This site on the urease accessory protein UreE from Synechococcales asks a binder to do two chemical jobs at once. Its strands and loops place prolines, cysteines and leucines beside aspartates, a glutamate and arginines, so a partner must cover nonpolar patches without leaving the neighboring charges buried and unpaired.

Target sequence: MSDNVSDHKPIVLEHRQVGEAVGDFPPDRRLQLPLTAEERTVLRGRRCSDCGLSLLLQLPREGPLQPGDRLLDRSRSWEVVVIAAPEPLLRVQADSVLELLQAAYHLGNRHVALELHDGELLLLKDSVLEAMLRSRGLRVSACERPFLPEGGAYGGSPSHAHRHSHVHSHSHETP

Starting binder sequence: GELEREREEYRRAARLLEFMIESLRRNARRQPRSFAEYQMRRILEFAREVLPRLAEEEGPEEAERLAREIREAFAAAR

Backbone model:
Amino acid sequence: MSDNVSDHKPIVLEHRQVGEAVGDFPPDRRLQLPLTAEERTVLRGRRCSDCGLSLLLQLPREGPLQPGDRLLDRSRSWEVVVIAAPEPLLRVQADSVLELLQAAYHLGNRHVALELHDGELLLLKDSVLEAMLRSRGLRVSACERPFLPEGGAYGGSPSHAHRHSHVHSHSHETP
Amino acid sequence: GELEREREEYRRAARLLEFMIESLRRNARRQPRSFAEYQMRRILEFAREVLPRLAEEEGPEEAERLAREIREAFAAAR
Repeated sequence: MSDNVSDHKPIVLEHRQVGEAVGDFPPDRRLQLPLTAEERTVLRGRRCSDCGLSLLLQLPREGPLQPGDRLLDRSRSWEVVVIAAPEPLLRVQADSVLELLQAAYHLGNRHVALELHDGELLLLKDSVLEAMLRSRGLRVSACERPFLPEGGAYGGSPSHAHRHSHVHSHSHETP
Repeated sequence: GELEREREEYRRAARLLEFMIESLRRNARRQPRSFAEYQMRRILEFAREVLPRLAEEEGPEEAERLAREIREAFAAAR
């Protein structure tokens, strides 16, 4: 994909509606926006729709986007539905419930985002975590699917999440 | 009038469908298999909505061409 795929202005998305799509928009005005879990936490910036149209997110900081959210421009000429994009994950399983609970507890202490299901945990693919989980005797396998981590883990403040501990660095004014 | 505006909407939709097909062709091996599968499902959903109306407004030839391109792109992506 070239960085100049489109020579028209981006569609500026300023409104976010939760719930059922009420779209009577024609097909060329109803788009999908596939986003990974991490991308769903970022509410401003340039994106590309499923069909290659340029988008600019300028949404209120009201928490991560959820699959099914409808994003709208000011004139309501466009409807863009957020889709959870499939992404590389680790699936973790164990023979005992206690082992899975212990894994979830330790991963939670490390602020690892988790998707929880009966009998399994899902997390983003990470070789260090994979090795740690295997060393605990857990069954770890790779998979690719939409990632829907438990809510509330990282609500809406990425700038504070990047803080370096014990490092006194020169600050640069960055928006 | 209204008929001409509607025809142009479906011509634009057809071009978007072409883009989605070409994106699959170009990127199926450069992206996760599961994302390619998402693209295939999306293409089918979009085509189901667009192609019948395109055939009605522009005649069946263009809709048939796009259906053929979808089949070819899906076969190549497998």

Every structure and every verdict on binding here comes from computation rather than experiment.

The binder has 78 residues and meets the target with two of its three helices. From helix 1, Glu9, Tyr10, Arg12 and Ala13 lie along the target loop from Pro26 to Asp28, while Leu16, Phe19 and Met20 gather around target Cys51. Helix 2 reaches from target Glu144 and Pro34, past Gln32 and Arg30, to Pro27. All mutations are in the binder, and each trial is compared with the best design so far, initially the starting sequence.

## Trial 1

With p.Ser23Phe/p.Ala67Leu, the modelled interface deteriorates sharply. Neither Ser23 in helix 1 nor Ala67 in helix 3 has a steady target contact beforehand, and the variant cannot be placed reliably. Both mutations add nonpolar bulk, but the contacts do not explain the result.

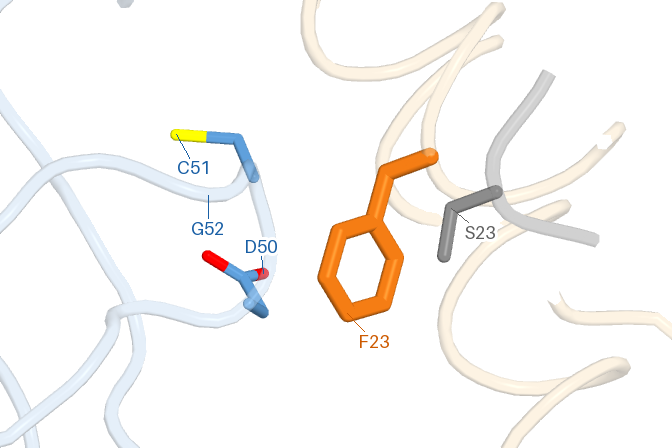
Close-up of p.Ser23Phe, with the old side chain gray, the new one orange, and target Asp50, Cys51 and Gly52 blue. Throughout, dashed lines are the polar contacts of just the one model drawn; the text goes by what most predictions agree on, which may be fewer bonds.

## Trial 2

Taken alone, p.Ser23Phe makes the modelled interface deteriorate greatly, leaving the binding geometry uncertain. Exchanging a small hydroxyl side chain for an aromatic ring is therefore enough to harm the starting sequence, without any change at position 67. Why it does so is unclear.

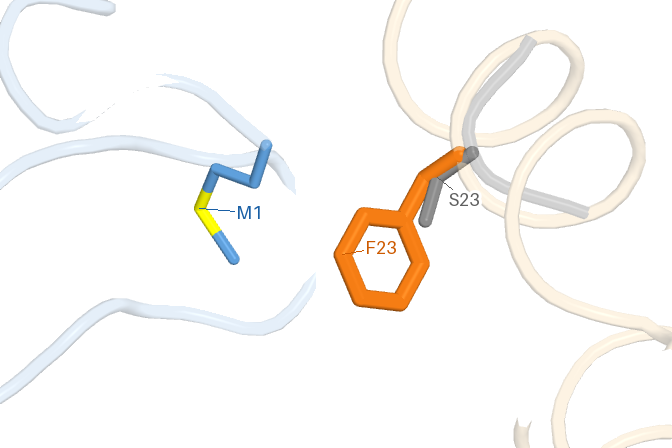
The p.Ser23Phe variant laid onto the earlier design's pose, with target Met1.

## Trial 3

The mutation is p.Arg12Asn, and the modelled interface deteriorates markedly. Arg12 in helix 1 forms a salt bridge with target Asp28, although it also sits near the like charge of target Arg29. Short, neutral asparagine cannot keep the bridge, which may matter in this background, but no dependable structure emerges to confirm that.

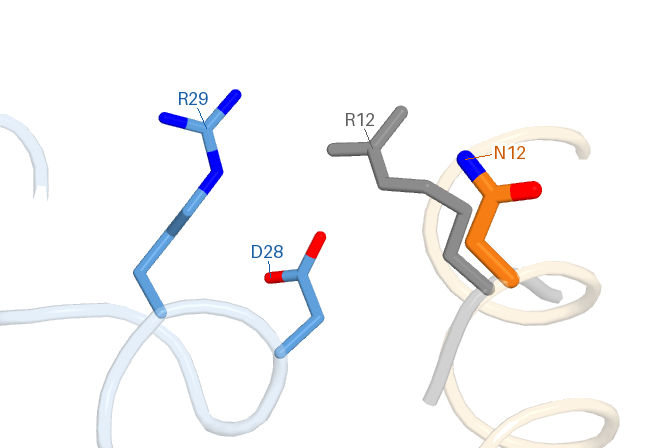
The p.Arg12Asn variant overlaid on the earlier pose, with target Asp28 and Arg29.

## Trial 4

Under p.Ala13Lys/p.Phe46Leu, the modelled interface deteriorates severely. Ala13 in helix 1 and Phe46 in helix 2 both rest against target Pro27, whereas the variant finds no clear position. A long, charged lysine could crowd that proline, and leucine offers it no aromatic face; either change could be responsible.

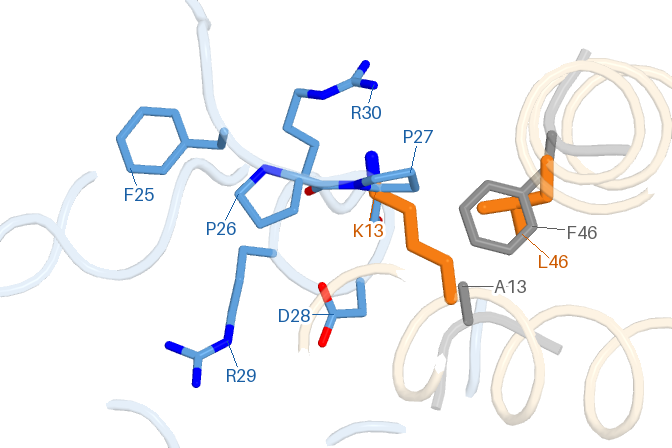
The p.Ala13Lys/p.Phe46Leu variant on the earlier pose, with target Phe25 through Arg30.

## Trial 5

After p.Glu49Trp, the modelled interface deteriorates by a wide margin. Glu49 in helix 2 pairs with target Arg30, and bulky, neutral tryptophan cannot supply the negative charge. Losing that salt bridge is a plausible cause, though the tryptophan's own contacts remain unresolved.

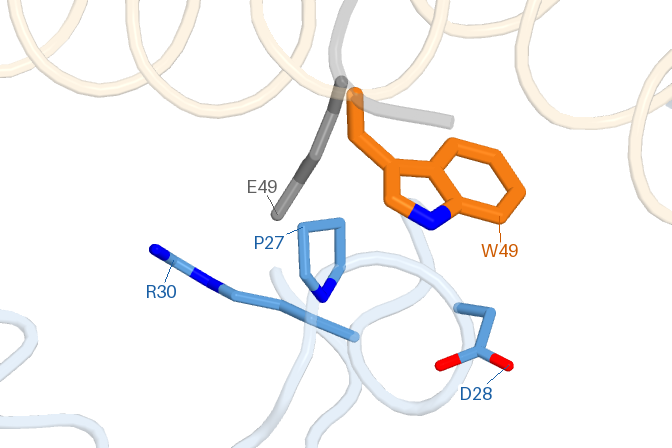
Close-up of p.Glu49Trp with target Pro27, Asp28 and Arg30.

## Trial 6

This trial combines p.Met20Lys/p.Arg42Lys, and the modelled interface deteriorates steeply. Met20 in helix 1 touches target Cys51. Arg42 in helix 2 lies against target Gln32, hydrogen-bonds to the backbone of target Arg30 and forms a salt bridge with target Asp50. Lysine lacks arginine's branched array of donors, and at position 20 it puts charge into a nonpolar contact. The variant has no trustworthy placement, and the two effects cannot be separated here.

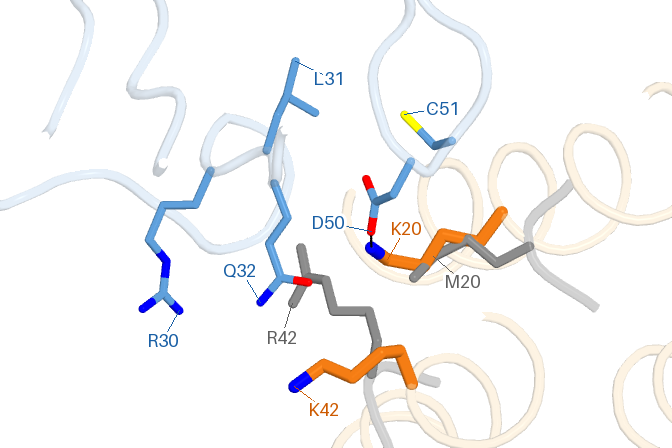
Close-up of p.Met20Lys/p.Arg42Lys with target Arg30, Gln32, Asp50 and Cys51.

## Trial 7

With p.Arg12Ile, the modelled interface deteriorates heavily, and no convincing complex is predicted. Like asparagine, isoleucine gives up the salt bridge to target Asp28. Similar results from a polar and a nonpolar replacement suggest that the starting sequence leans on this charge pair.

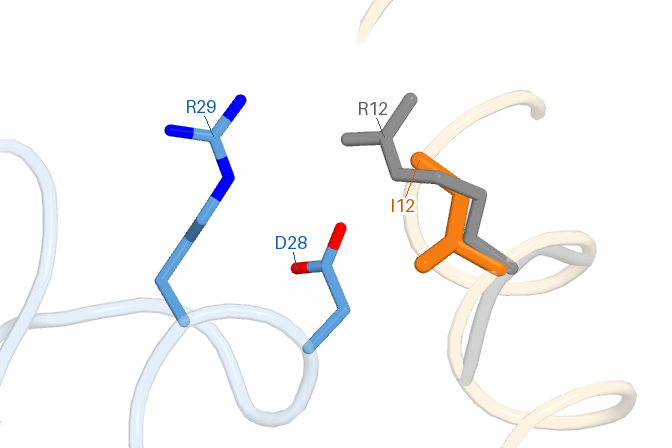
The p.Arg12Ile variant superimposed on the earlier pose, with target Asp28 and Arg29.

## Trial 8

Introducing p.Tyr10Phe makes the modelled interface deteriorate sharply. Tyr10 in helix 1 sits against target Pro27. Phenylalanine keeps the ring and drops only the hydroxyl, yet the binder's position becomes uncertain. That hydroxyl makes no evident hydrogen bond to the target, so the contacts leave the loss unexplained.

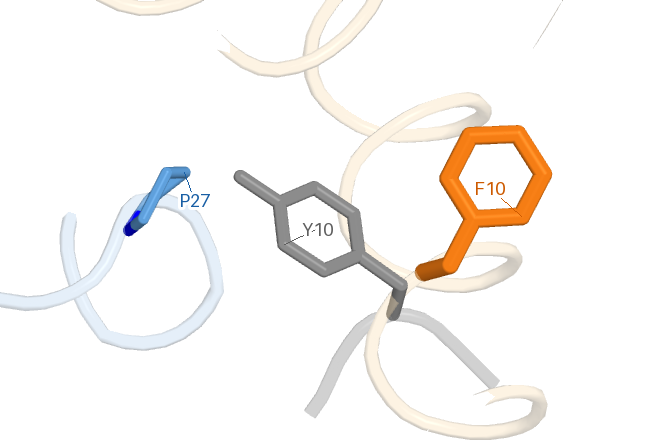
Close-up of p.Tyr10Phe with target Pro27.

## Trial 9

With p.Phe19Arg, the modelled interface improves greatly. Phe19 in helix 1 lies against target Val5, Cys51 and Gly52. Arginine keeps the contact with target Cys51, reaches target Leu53 and forms a salt bridge with target Asp7. Its hydrocarbon stem and charged tip probably suit this mixed surface better than a wholly nonpolar ring. Elsewhere, binder Ala13 gains contact with target Asp28, while binder Arg42 loses its packing against target Asp50 but keeps the salt bridge. The mutation is carried forward.

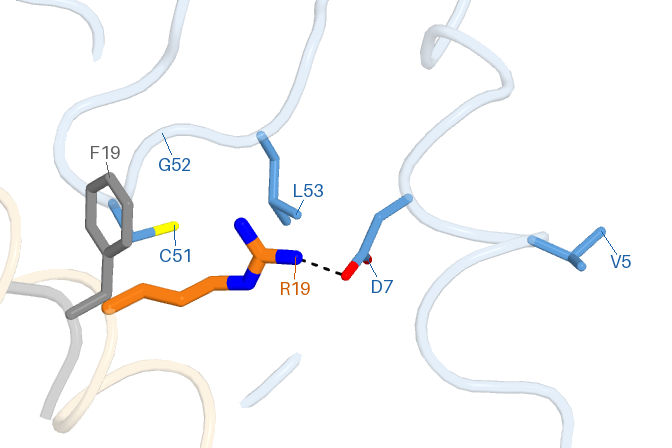
Close-up of p.Phe19Arg with target Val5, Asp7, Cys51, Gly52 and Leu53.

## Trial 10

Adding p.Tyr38Ala/p.Phe46Leu to the Arg19 design makes the modelled interface deteriorate severely. Tyr38 in helix 2 hydrogen-bonds to target Gln32 and covers target Pro34, while Phe46 meets target Pro27. The variant cannot be positioned with confidence. Aromatic faces commonly suit proline rings, so losing either could contribute, as could the missing hydrogen bond.

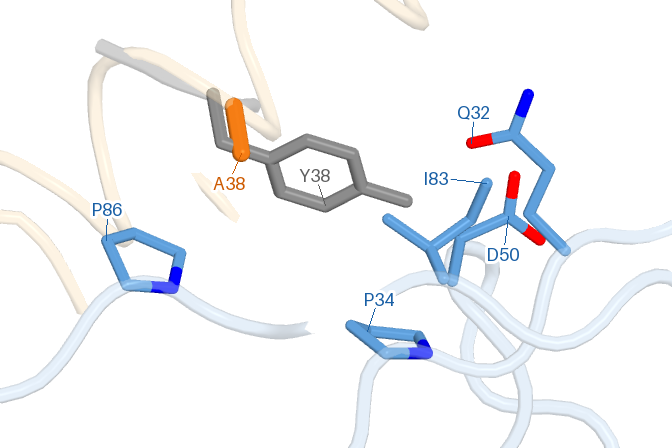
The p.Tyr38Ala mutation laid onto the earlier pose, with target Gln32, Pro34, Ile83 and Pro86.

## Trial 11

For p.Phe35Ile/p.Phe46Leu, the modelled interface deteriorates markedly, with no reliable arrangement of the chains. Phe35 in helix 2 spans target Pro34, Ala85 and Pro86, a patch that smaller isoleucine may cover poorly. However, every variant carrying Leu46 fares badly, so losing the ring beside target Pro27 is also a possible cause.

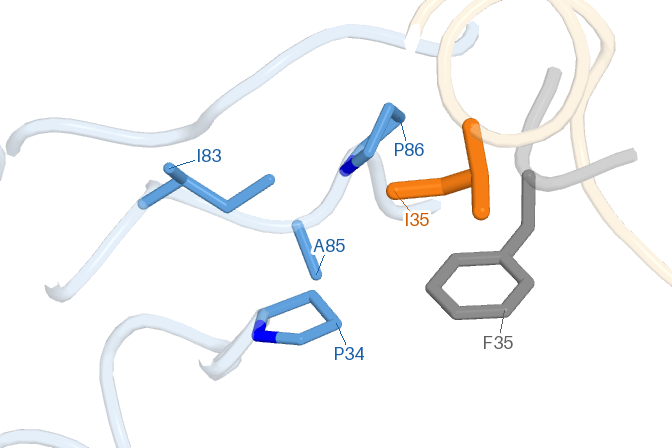
Close-up of p.Phe35Ile with target Pro34, Ile83, Ala85 and Pro86.

## Trial 12

Here p.Met20Lys is tested singly, and the modelled interface deteriorates greatly. Lysine retains methionine's contact with target Cys51 and adds a salt bridge to target Asp50. Meanwhile, binder Arg42 loses its own bridge to that aspartate and its hydrogen bond to the backbone of target Arg30, and binder Ser34 loses a backbone hydrogen bond with target Glu144.

New contacts join binder Leu16, Arg42 and Glu49 to target Leu31, Gln32 and Pro27, respectively, but apparently do not compensate. The lysine may be competing for an acid that already has a partner.

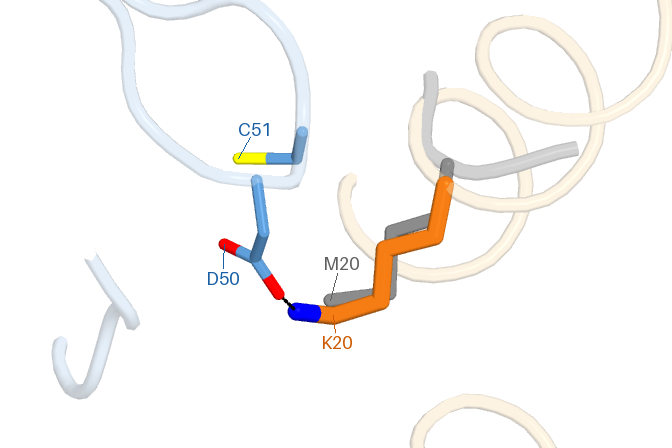
Close-up of p.Met20Lys with target Asp50 and Cys51.

## Trial 13

Under p.Arg12Gly/p.Ser23Phe, the modelled interface improves. Ser23 only grazes target Asp50, whereas Phe23 settles against target Cys48, Asp50, Cys51 and Gly52. Gly12 gives up the salt bridge and most contact with target Asp28, but also removes a positive charge near target Arg29. Binder Leu16 gains contact with target Leu31, and binder Arg42 loses its hydrogen bond to the backbone of target Arg30.

The ring's broad contact and reduced repulsion may both help. Because Phe23 harms the starting sequence, any benefit seems to depend on Arg19, Gly12 or both. The two mutations join Arg19 in the best design so far.

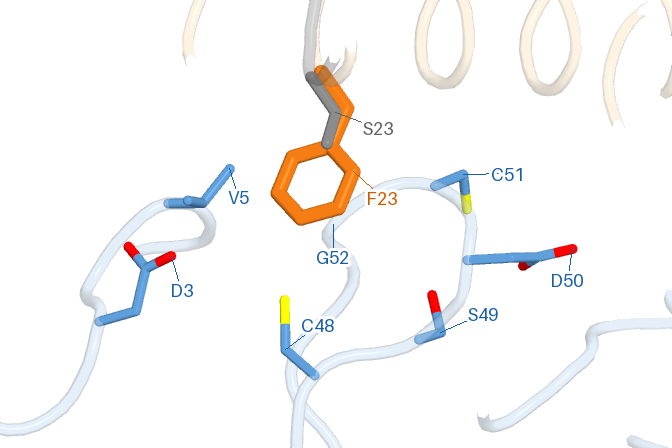
Close-up of p.Ser23Phe with target Asp3, Val5 and Cys48 through Gly52.

## Trial 14

The mutation is p.Leu16Arg, and the modelled interface deteriorates steeply. Leu16 in helix 1 nestles against target Asp28 and Leu31. Arginine might pair with the aspartate in principle, but the prediction settles on no clear complex. A long, charged side chain probably fits this space less well than a compact nonpolar one.

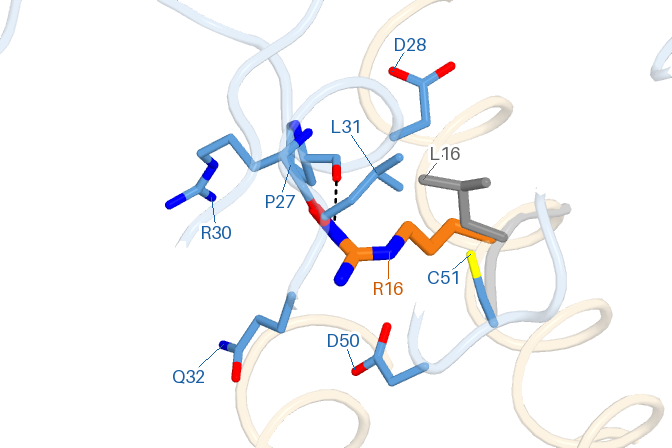
Close-up of p.Leu16Arg with target Asp28, Arg30, Leu31, Asp50 and Cys51.

## Trial 15

After p.Phe23Leu/p.Pro32Leu, the modelled interface deteriorates heavily, and the new contacts cannot be assigned. Leucine may cover target Cys48 and the Asp50 to Gly52 loop less fully than Phe23. Binder Pro32 scarcely brushes target Glu144, but its rigidity could shape the loop before helix 2. Neither effect is isolated.

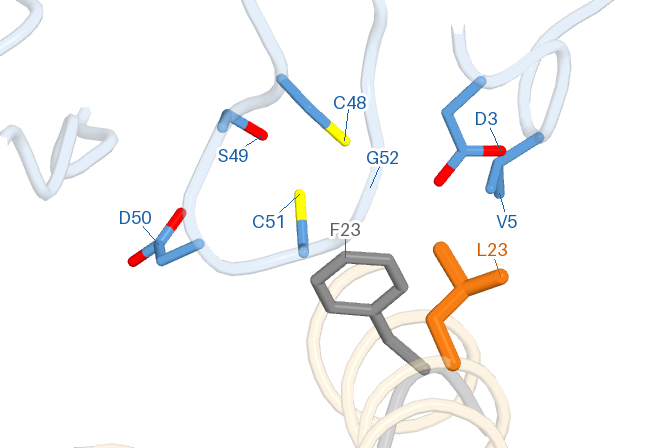
The p.Phe23Leu mutation overlaid on the earlier pose, with target Cys48 through Gly52.

## Trial 16

Introducing p.Met20Leu makes the modelled interface deteriorate sharply. Met20 lies against target Cys51, while the leucine variant has no dependable placement. Since lysine also fares poorly, the position may need a chain that is both unbranched and uncharged.

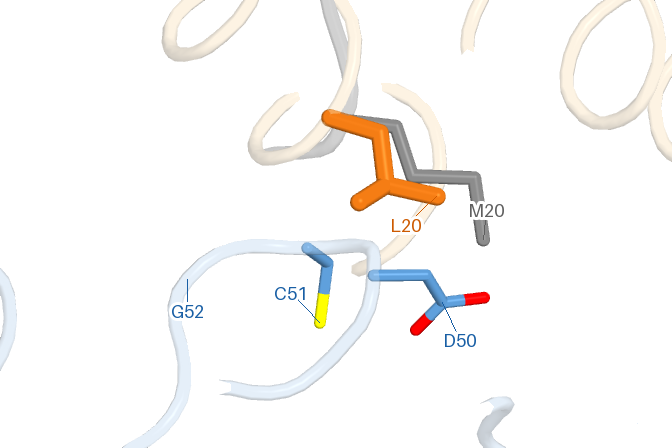
The p.Met20Leu variant on the earlier pose, with target Asp50, Cys51 and Gly52.

## Trial 17

With p.Arg19Tyr/p.Pro32His, the modelled interface deteriorates severely, leaving the geometry in doubt. In the best design so far, Arg19 touches target Cys51 and Leu53 but no longer shows the bridge to target Asp7. Tyrosine restores an aromatic ring where phenylalanine does worse than arginine, while histidine may loosen the binder loop near target Glu144. Either could account for the loss.

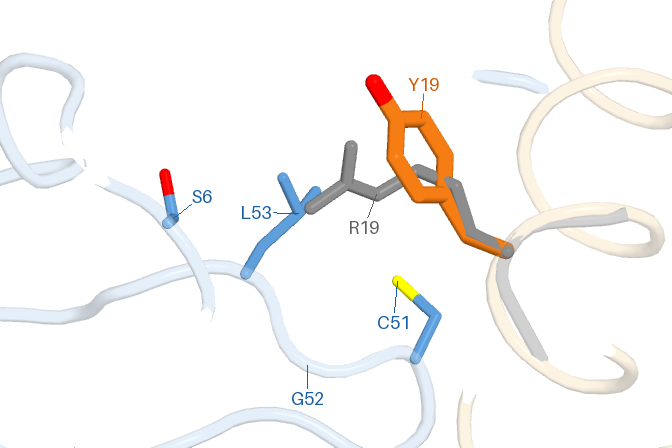
The p.Arg19Tyr mutation laid onto the earlier pose, with target Ser6, Cys51, Gly52 and Leu53.

## Trial 18

This trial combines p.Tyr10Trp/p.Glu49Lys, and the modelled interface deteriorates by a wide margin. Tryptophan enlarges the ring that meets target Pro27, and lysine replaces the salt-bridge partner of target Arg30 with a like charge. Crowding and loss of the charge pair are both plausible, but the predicted complex is too uncertain to distinguish them.

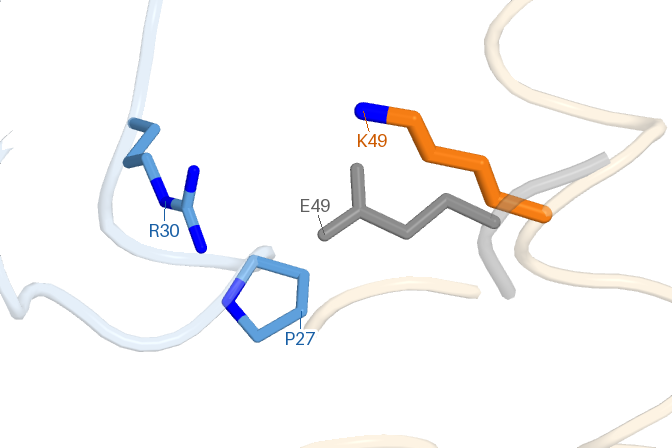
Close-up of p.Glu49Lys with target Pro27 and Arg30.

## What the predictions favor

The best design overall comes from trial 13 and carries p.Arg12Gly/p.Phe19Arg/p.Ser23Phe. Its modelled interface is confidently placed and greatly improved over the start.

Final binder sequence: GELEREREEYRGAARLLERMIEFLRRNARRQPRSFAEYQMRRILEFAREVLPRLAEEEGPEEAERLAREIREAFAAAR

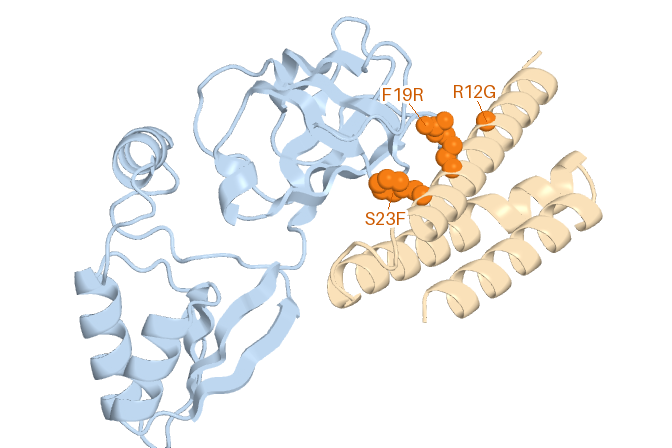
The whole final complex, with the target pale blue, the binder pale orange and the side chains that differ from the start as orange spheres.

Around target Cys51, the predictions favor arginine at binder position 19, flexible methionine at 20 and phenylalanine at 23, with Leu16 nearby on target Leu31. Only the gain from Arg19 is isolated. Phe23 and Gly12 are favored as a pair alongside it, whereas adding Phe23 or replacing Arg12 in the starting sequence is predicted to harm binding.

The target's prolines are met largely by aromatic side chains: binder Tyr10 and Phe46, with small Ala13, at target Pro27, and binder Phe35 and Tyr38 at target Pro34 and Pro86. Of these, only Tyr10 is tested alone. The polar contacts call for an acid at binder position 49 facing target Arg30, with Arg42 retained opposite target Asp50 and with Tyr38 and Ser34 hydrogen-bonding to target Gln32 and Glu144, respectively.

The predictions disfavor positive charge at binder positions 16 and 20, loss of the acid at 49, and combinations that remove the helix 2 rings or binder Pro32. Even conservative exchanges, tyrosine to phenylalanine at 10 or methionine to leucine at 20, carry a large modelled cost.